Side-chain replacements in a nanobody designed against an ABM domain-containing protein

The target was an ABM domain-containing protein from Micrococcales: MSKQFYQVIAHYQAIPEKSDEVAANLAQLAEASRNEPDNLSYTVSRALDNPHHFVIIESYGSKAGFAAHRESDHFQQIGVARIIPALEDRTVTAFYGDGSLD

The starting nanobody, numbered sequentially along its chain, was: EVQLVESGGGLVQAGGSLRLFCAASGFTSDVLLDAWLRQAPGKRREWVALILISGNTLYADSVKDRFTISRDNAKNTVSLQMNSLKPEDTAIYFCARLRFIGPTLWGQGTQVTVSS

Here is the predicted structure of the unmutated complex.
Amino acid sequence: MSKQFYQVIAHYQAIPEKSDEVAANLAQLAEASRNEPDNLSYTVSRALDNPHHFVIIESYGSKAGFAAHRESDHFQQIGVARIIPALEDRTVTAFYGDGSLD
Amino acid sequence: EVQLVESGGGLVQAGGSLRLFCAASGFTSDVLLDAWLRQAPGKRREWVALILISGNTLYADSVKDRFTISRDNAKNTVSLQMNSLKPEDTAIYFCARLRFIGPTLWGQGTQVTVSS
Repeated sequence: MSKQFYQVIAHYQAIPEKSDEVAANLAQLAEASRNEPDNLSYTVSRALDNPHHFVIIESYGSKAGFAAHRESDHFQQIGVARIIPALEDRTVTAFYGDGSLD
Repeated sequence: EVQLVESGGGLVQAGGSLRLFCAASGFTSDVLLDAWLRQAPGKRREWVALILISGNTLYADSVKDRFTISRDNAKNTVSLQMNSLKPEDTAIYFCARLRFIGPTLWGQGTQVTVSS
């Protein structure tokens, strides 16, 4: 059986006046998230045509790794307490990947 | 398909109280938090209060100590008790449900008008 990973893609639409604040907090959240035992990657991108829109691409060794991320102090302290109140909208999708090509 | 419906809005005099309710039409998996936001005329929608699945709460500074968010899981409702209302609290109030996975669910809004 292929080794699966849990892929998460989040779209954050920041309040325009707070988008630089969101960027700084996302950089801090990304750094902390990369230290989680089951995090495989955590990348934050800012859209070129909408500087208030951020895409976060996160990968975990398992769905349980994402569950641990959602319970972490850094997600609660940075994500929930500082980032989410600065957003106009938030959408998250997730799926399993196995690294196969073709 | 799950819908959020706000109720309890209305006209109230300054210093008065009002309780808003948000009912979900069905089960929502993977809930991160429920929130109340508001939008005053000509202003951007702003968050007011949120309650995490753990029960922990956060409030905007402008409403702290006056508003209380609470959740009734048995009734699948979230409420906002608003005390010591001021004219600047006049707004359309929206409930929202954020999920770890999926789009944010939004209610249609309920009008709250505070007269001086």

All structures and effects on binding described here came from computational prediction, and none was measured in a laboratory.

1. When R99→K was applied to the starting nanobody, the initial parent sequence, predicted binding stayed about flat. Both arginine and lysine at this CDR3 position made a backbone hydrogen bond to target R90. Such a bond needs no particular side chain, which probably explained the tolerance. Binder W47 gained contacts with target I84 without evident benefit, and the parent sequence was retained.

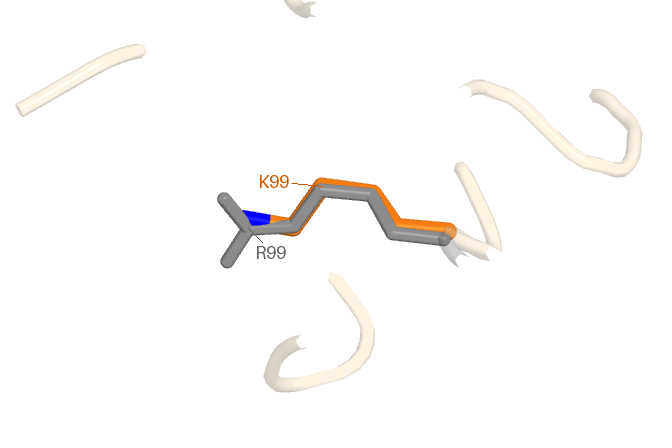
R99→K, with the old side chain gray and the new one orange; target residues, blue in close-ups, were too distant to be drawn here. In every panel, a dashed line is a polar contact in that particular model; the text follows the consensus of the predictions, so the two can differ.

2. Introducing L52→F + G102→I produced a large decline in predicted binding. In the parent sequence, L52 of CDR2 lay against target V80, and G102 of CDR3 shared a main-chain hydrogen bond with target V92. The new design could not be placed reliably on the target. Added bulk at either site may have interfered, and neither replacement was kept.

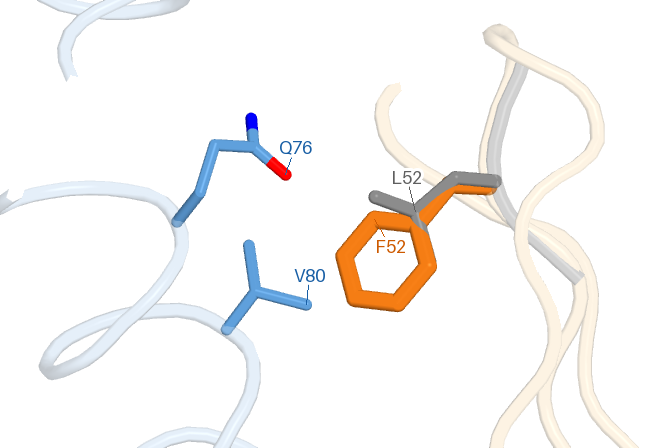
L52→F beside target Q76 and V80, with the variant laid onto the earlier design's pose.

3. For L98→G, the computed verdict on binding was strongly unfavorable. The CDR3 leucine had rested against target I84, whereas the glycine design had no dependable bound arrangement. Glycine removes a nonpolar side chain and loosens the backbone, and either effect could have unsettled the loop.

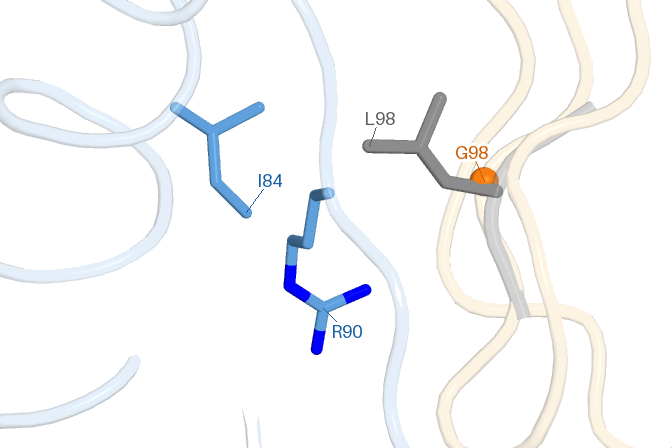
L98→G with target I84 and R90.

4. The design carrying L32→Q underperformed the parent sequence in predicted binding. L32 of CDR1 had contacted the ring of F75, on a target helix, and with glutamine the binder's placement became uncertain. A polar amide was presumably a poor substitute for leucine against this hydrophobic surface.

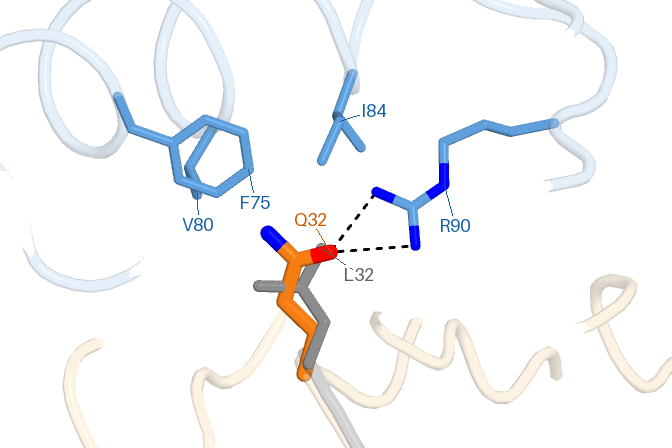
L32→Q with target F75, V80, I84 and R90.

5. With G102→V, the binder was expected to bind less tightly. Glycine had paired its backbone with that of V92, on a target strand, but no convincing complex emerged with valine. A branched side chain may have hindered this close approach, which would also fit the failure of the earlier design containing isoleucine here.

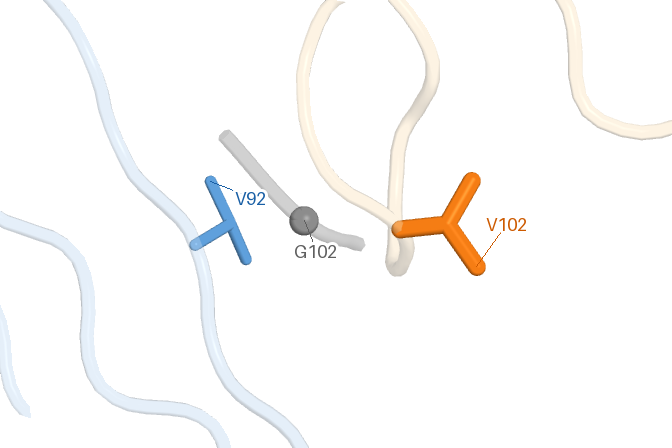
G102→V beside target V92.

6. When L32→V was applied, predicted binding fell sharply. Leucine's contact with target F75 gave way to a model too uncertain to interpret. Valine is nonpolar but shorter and branched nearer the backbone, so the position appeared to need reach as well as hydrophobicity.

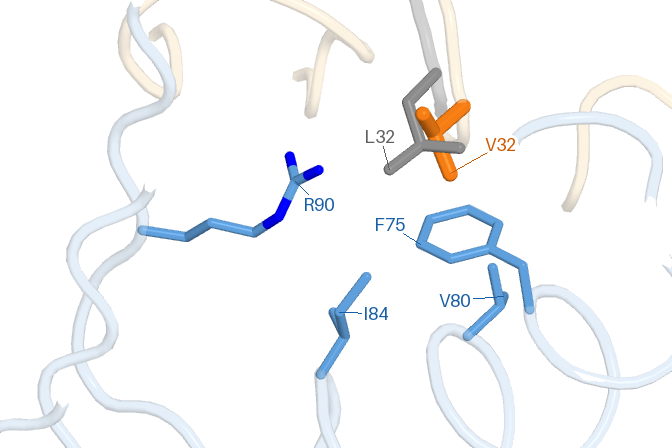
L32→V with target F75, V80, I84 and R90.

7. Introducing R99→G + P103→R brought no appreciable shift in modelled binding. Binder G99 kept the backbone hydrogen bond to target R90, while binder R103, like the proline, only grazed target R90 and T91. Neither original CDR3 side chain seemed essential, and the parent sequence stood.

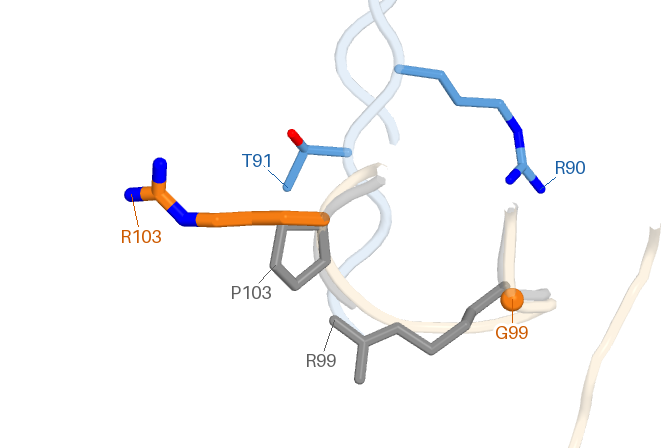
R99→G + P103→R with target R90 and T91.

8. For D30→E, the predicted effect on binding was neutral. Aspartate and glutamate at this CDR1 position each formed a salt bridge with target R70, whose flexible side chain probably accommodated the extra length. The starting nanobody remained the parent sequence.

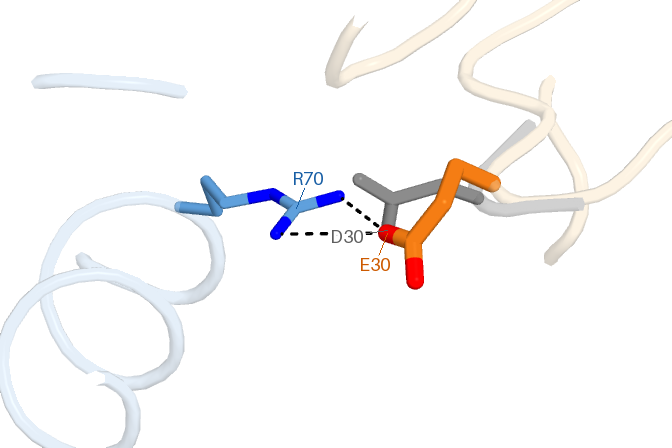
D30→E beside target R70.

9. The design carrying L32→F + L58→W outperformed the parent sequence in predicted binding and took its place. Where leucine had met only target F75, binder F32 also reached V80, I84 and R90. In CDR2, W58 lay against target P85, whereas leucine had contacted A81. Framework W47 gained contact with target I84 and a hydrogen bond to the target L87 backbone, although binder T104 lost its main-chain pairing with target R90. Fuller coverage of the nonpolar surface was a plausible cause, but the credit could not be divided between the replacements.

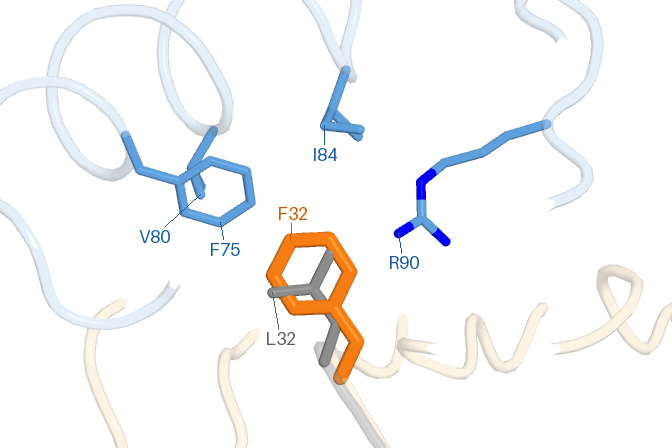
L32→F with target F75, V80, I84 and R90.

10. With L98→N + F100→W, the binder was expected to bind more weakly. Binder N98 gave up leucine's contact with target I84 and only brushed R90. In the same loop, W100 touched target R70 and F75, where this parent's phenylalanine had touched only R70. Lost hydrophobic contact at position 98 seemed the likelier cause, given the glycine result, although this design did not isolate it.

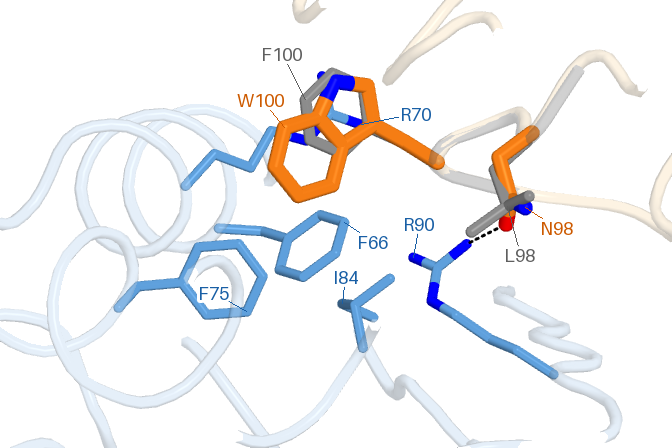
L98→N + F100→W with target F66, R70, F75, I84 and R90.

11. When F32→Y was applied, computed binding dropped steeply. Tyrosine kept the contacts with target F75 and R90 but lost V80 and I84, and binder I101 parted from target F66. The only chemical addition was a hydroxyl group, which is costly to bury without a partner. Together with the glutamine result, this suggested a site intolerant of polar groups.

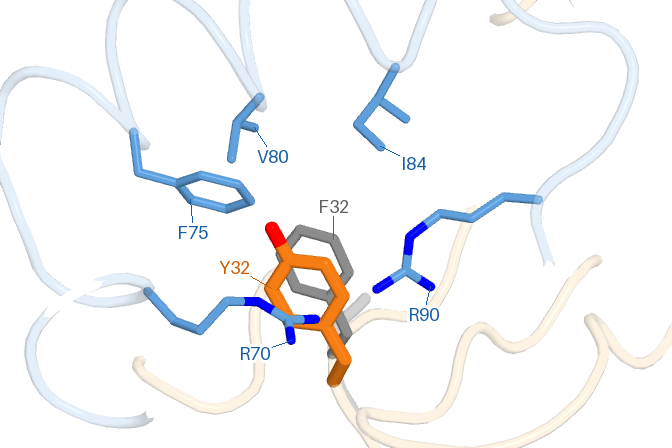
F32→Y with target R70, F75, V80, I84 and R90.

12. Introducing F100→W + I101→S left predicted binding essentially unchanged. Binder W100 added target F66 and F75 to the existing R70 contact. Isoleucine had spanned target F66, V92, T93 and A94, of which serine kept only V92, and binder L98 lost target I84. Gains and losses may have cancelled, and the pair was not carried forward.

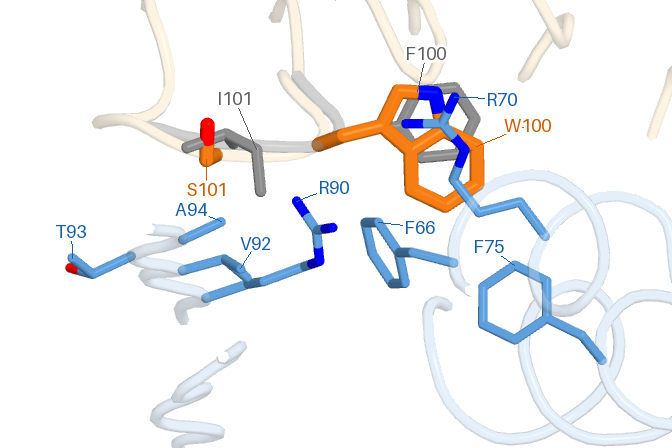
F100→W + I101→S with target F66, R70, F75, R90, V92, T93 and A94.

13. For D30→R, the modelled verdict on binding was unfavorable. The salt bridge with target R70 disappeared, and the new arginine scarcely reached target A67. Binder F32 lost target I84 and binder I101 lost target F66, although binder L98 and T104 gained contacts with target R90. Since glutamate had been tolerated, a positive charge near target R70 was a likely liability.

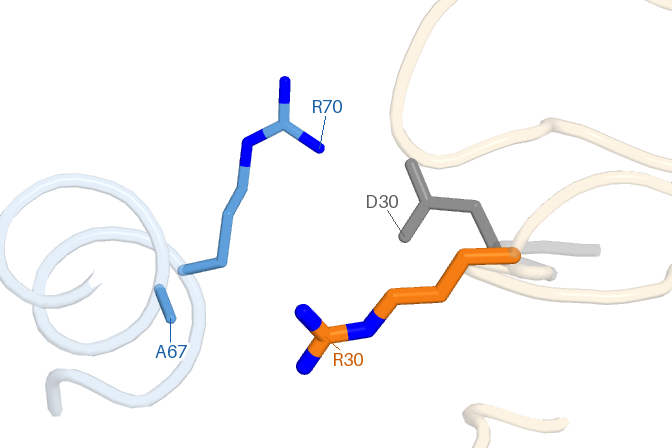
D30→R with target A67 and R70.

14. The design carrying F100→Y roughly matched the parent sequence in predicted binding and was not adopted. Both rings rested against target R70. The hydroxyl that had been so costly at binder position 32 made little difference here, perhaps because it could remain exposed to water.

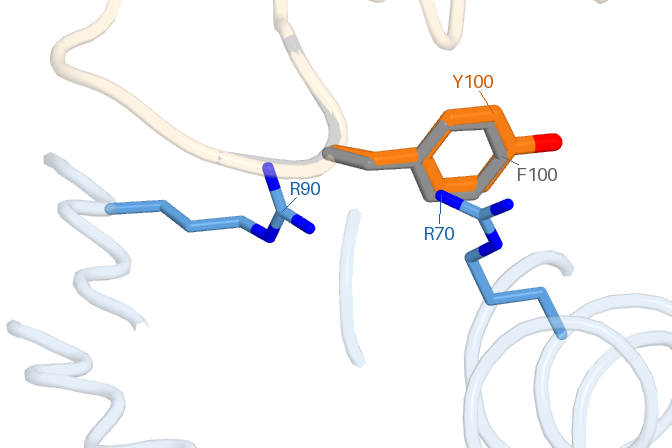
F100→Y with target R70 and R90.

15. With L52→T, the binder was expected to bind more tightly, and this design became the parent sequence. Leucine had pressed against target V80, whereas threonine only skimmed Q76 and V80, and binder F100 regained contact with target F75. A smaller, more polar CDR2 residue may have let the other loops settle better, but the local contacts did not explain the gain.

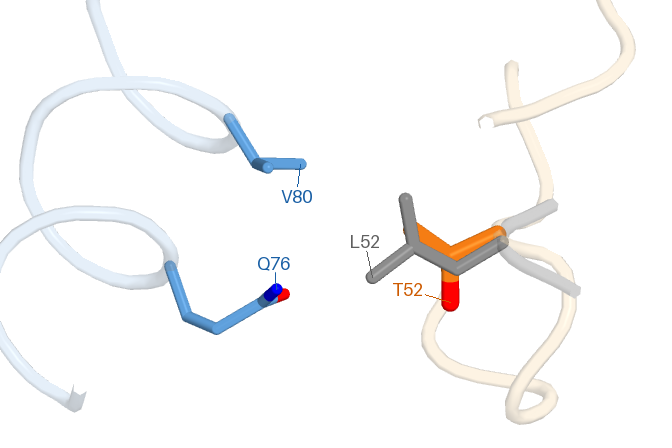
L52→T with target Q76 and V80.

16. When R99→L was applied, predicted binding rose, and the replacement was kept. The backbone hydrogen bond to target R90 persisted. That same target residue gained contact with binder L98 and recovered its main-chain pairing with binder T104, while losing a backbone hydrogen bond from binder F100. Because the lysine and glycine designs had been neutral, leucine may have helped indirectly, by shaping CDR3.

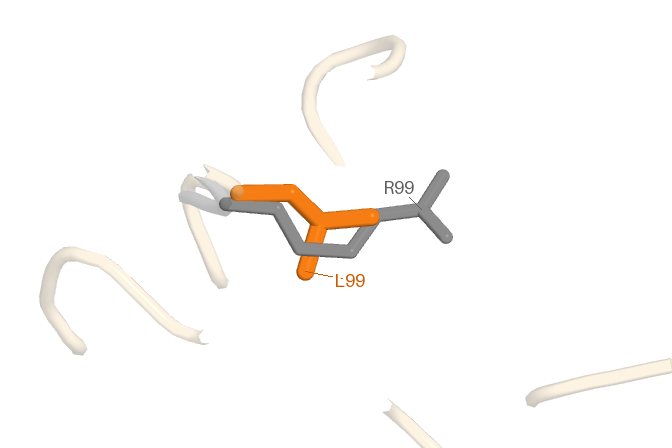
R99→L, with no target residue near enough to be drawn.

17. Introducing F100→V yielded an improvement in computed binding, and valine entered the parent sequence. It retained the contact with target R70 but not with F75. Binder D30 also lost its salt bridge with target R70, and binder I101 lost target F66. These losses did not account for the improvement, though they indicated that neither the ring nor the salt bridge was indispensable.

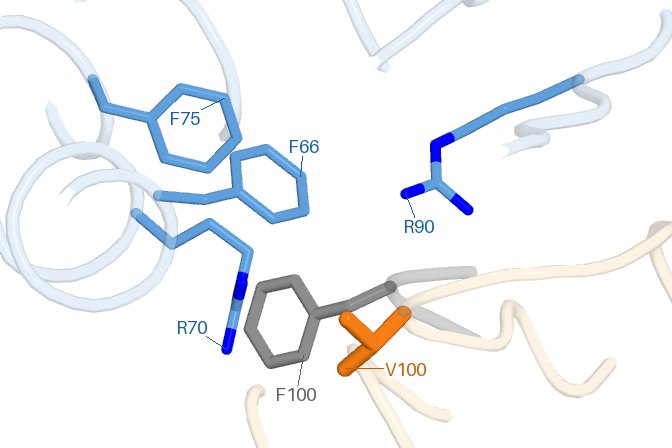
F100→V with target F66, R70, F75 and R90.

18. For L98→W, the predicted effect on binding was severely unfavorable. Tryptophan kept leucine's contacts with target I84 and R90 and added L87 and D89. However, binder F32 exchanged target V80 for R70, and binder T104 lost its main-chain pairing with target R90, to which binder V100 gained a backbone hydrogen bond. The large ring apparently made its extra contacts by disturbing its neighbors.

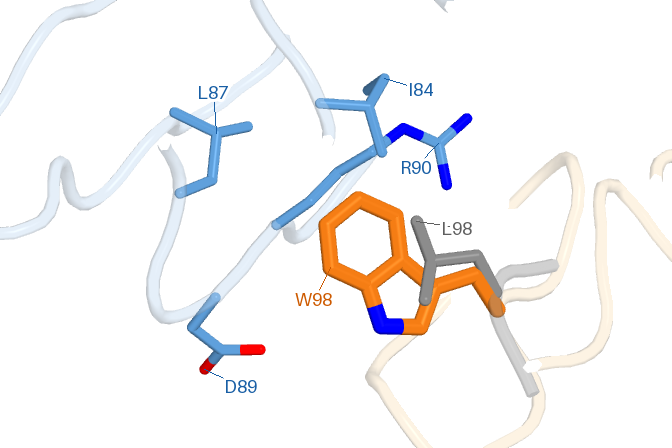
L98→W with target I84, L87, D89 and R90.

19. The design carrying G102→R + P103→F fell short of the parent sequence in predicted binding. Binder R102 preserved the main-chain bond with target V92, and F103, like proline, made only glancing contact. At target R90, binder V100 gained a backbone hydrogen bond, but binder L98 lost its contact and T104 its hydrogen bonds. Removing glycine and proline together probably altered the loop's shape, and the pair was discarded.

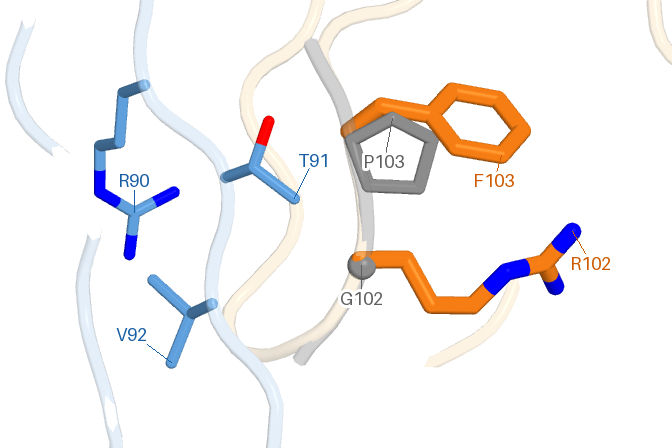
G102→R + P103→F with target R90, T91 and V92.

The best design carried L32→F + L52→T + L58→W + R99→L + F100→V. It was predicted to bind far better than the starting nanobody, with a confidently modelled interface.

Its sequence was: EVQLVESGGGLVQAGGSLRLFCAASGFTSDVFLDAWLRQAPGKRREWVALITISGNTWYADSVKDRFTISRDNAKNTVSLQMNSLKPEDTAIYFCARLLVIGPTLWGQGTQVTVSS

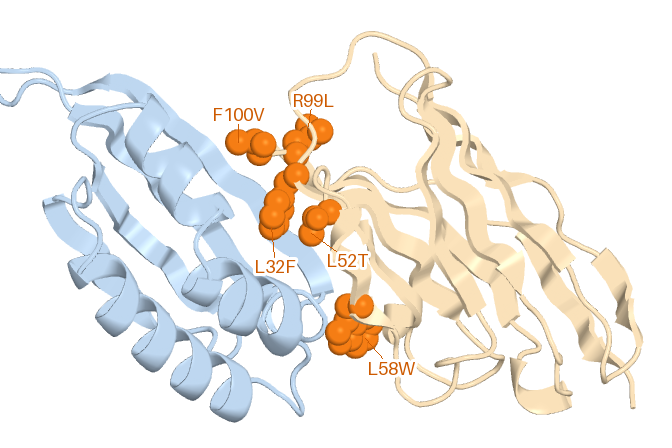
The whole final complex, with the target pale blue, the binder pale orange and the side chains that differ from the start as orange spheres.

Taken together, the predictions favored a binder that covered the target's nonpolar surface from F75 to P85 with well-fitted hydrophobic side chains. Binder position 32 did best with phenylalanine, introduced alongside W58, which finally lay against target A81 and P85. Binder position 98 did best with leucine, set against target I84 and R90. Unvaried binder residues supplied further contacts: W47 with target I84, P85 and L87, R44 through salt bridges with target E17 and E88, and N56 through a hydrogen bond to target Q76.

The predictions also favored a CDR3 that paired with the target strand, joining binder G102 to target V92 and binder T104 to target R90 through their backbones, while binder I101 covered target V92, T93 and A94. Leucine at binder position 99, valine at 100 and threonine at 52 were preferred, although none added close contacts of its own. The features to avoid were a short or polar side chain at 32, glycine or tryptophan (and probably asparagine) at 98, a positive charge at 30, and the loss of glycine at 102. Additional contacts alone did not reliably improve predicted binding.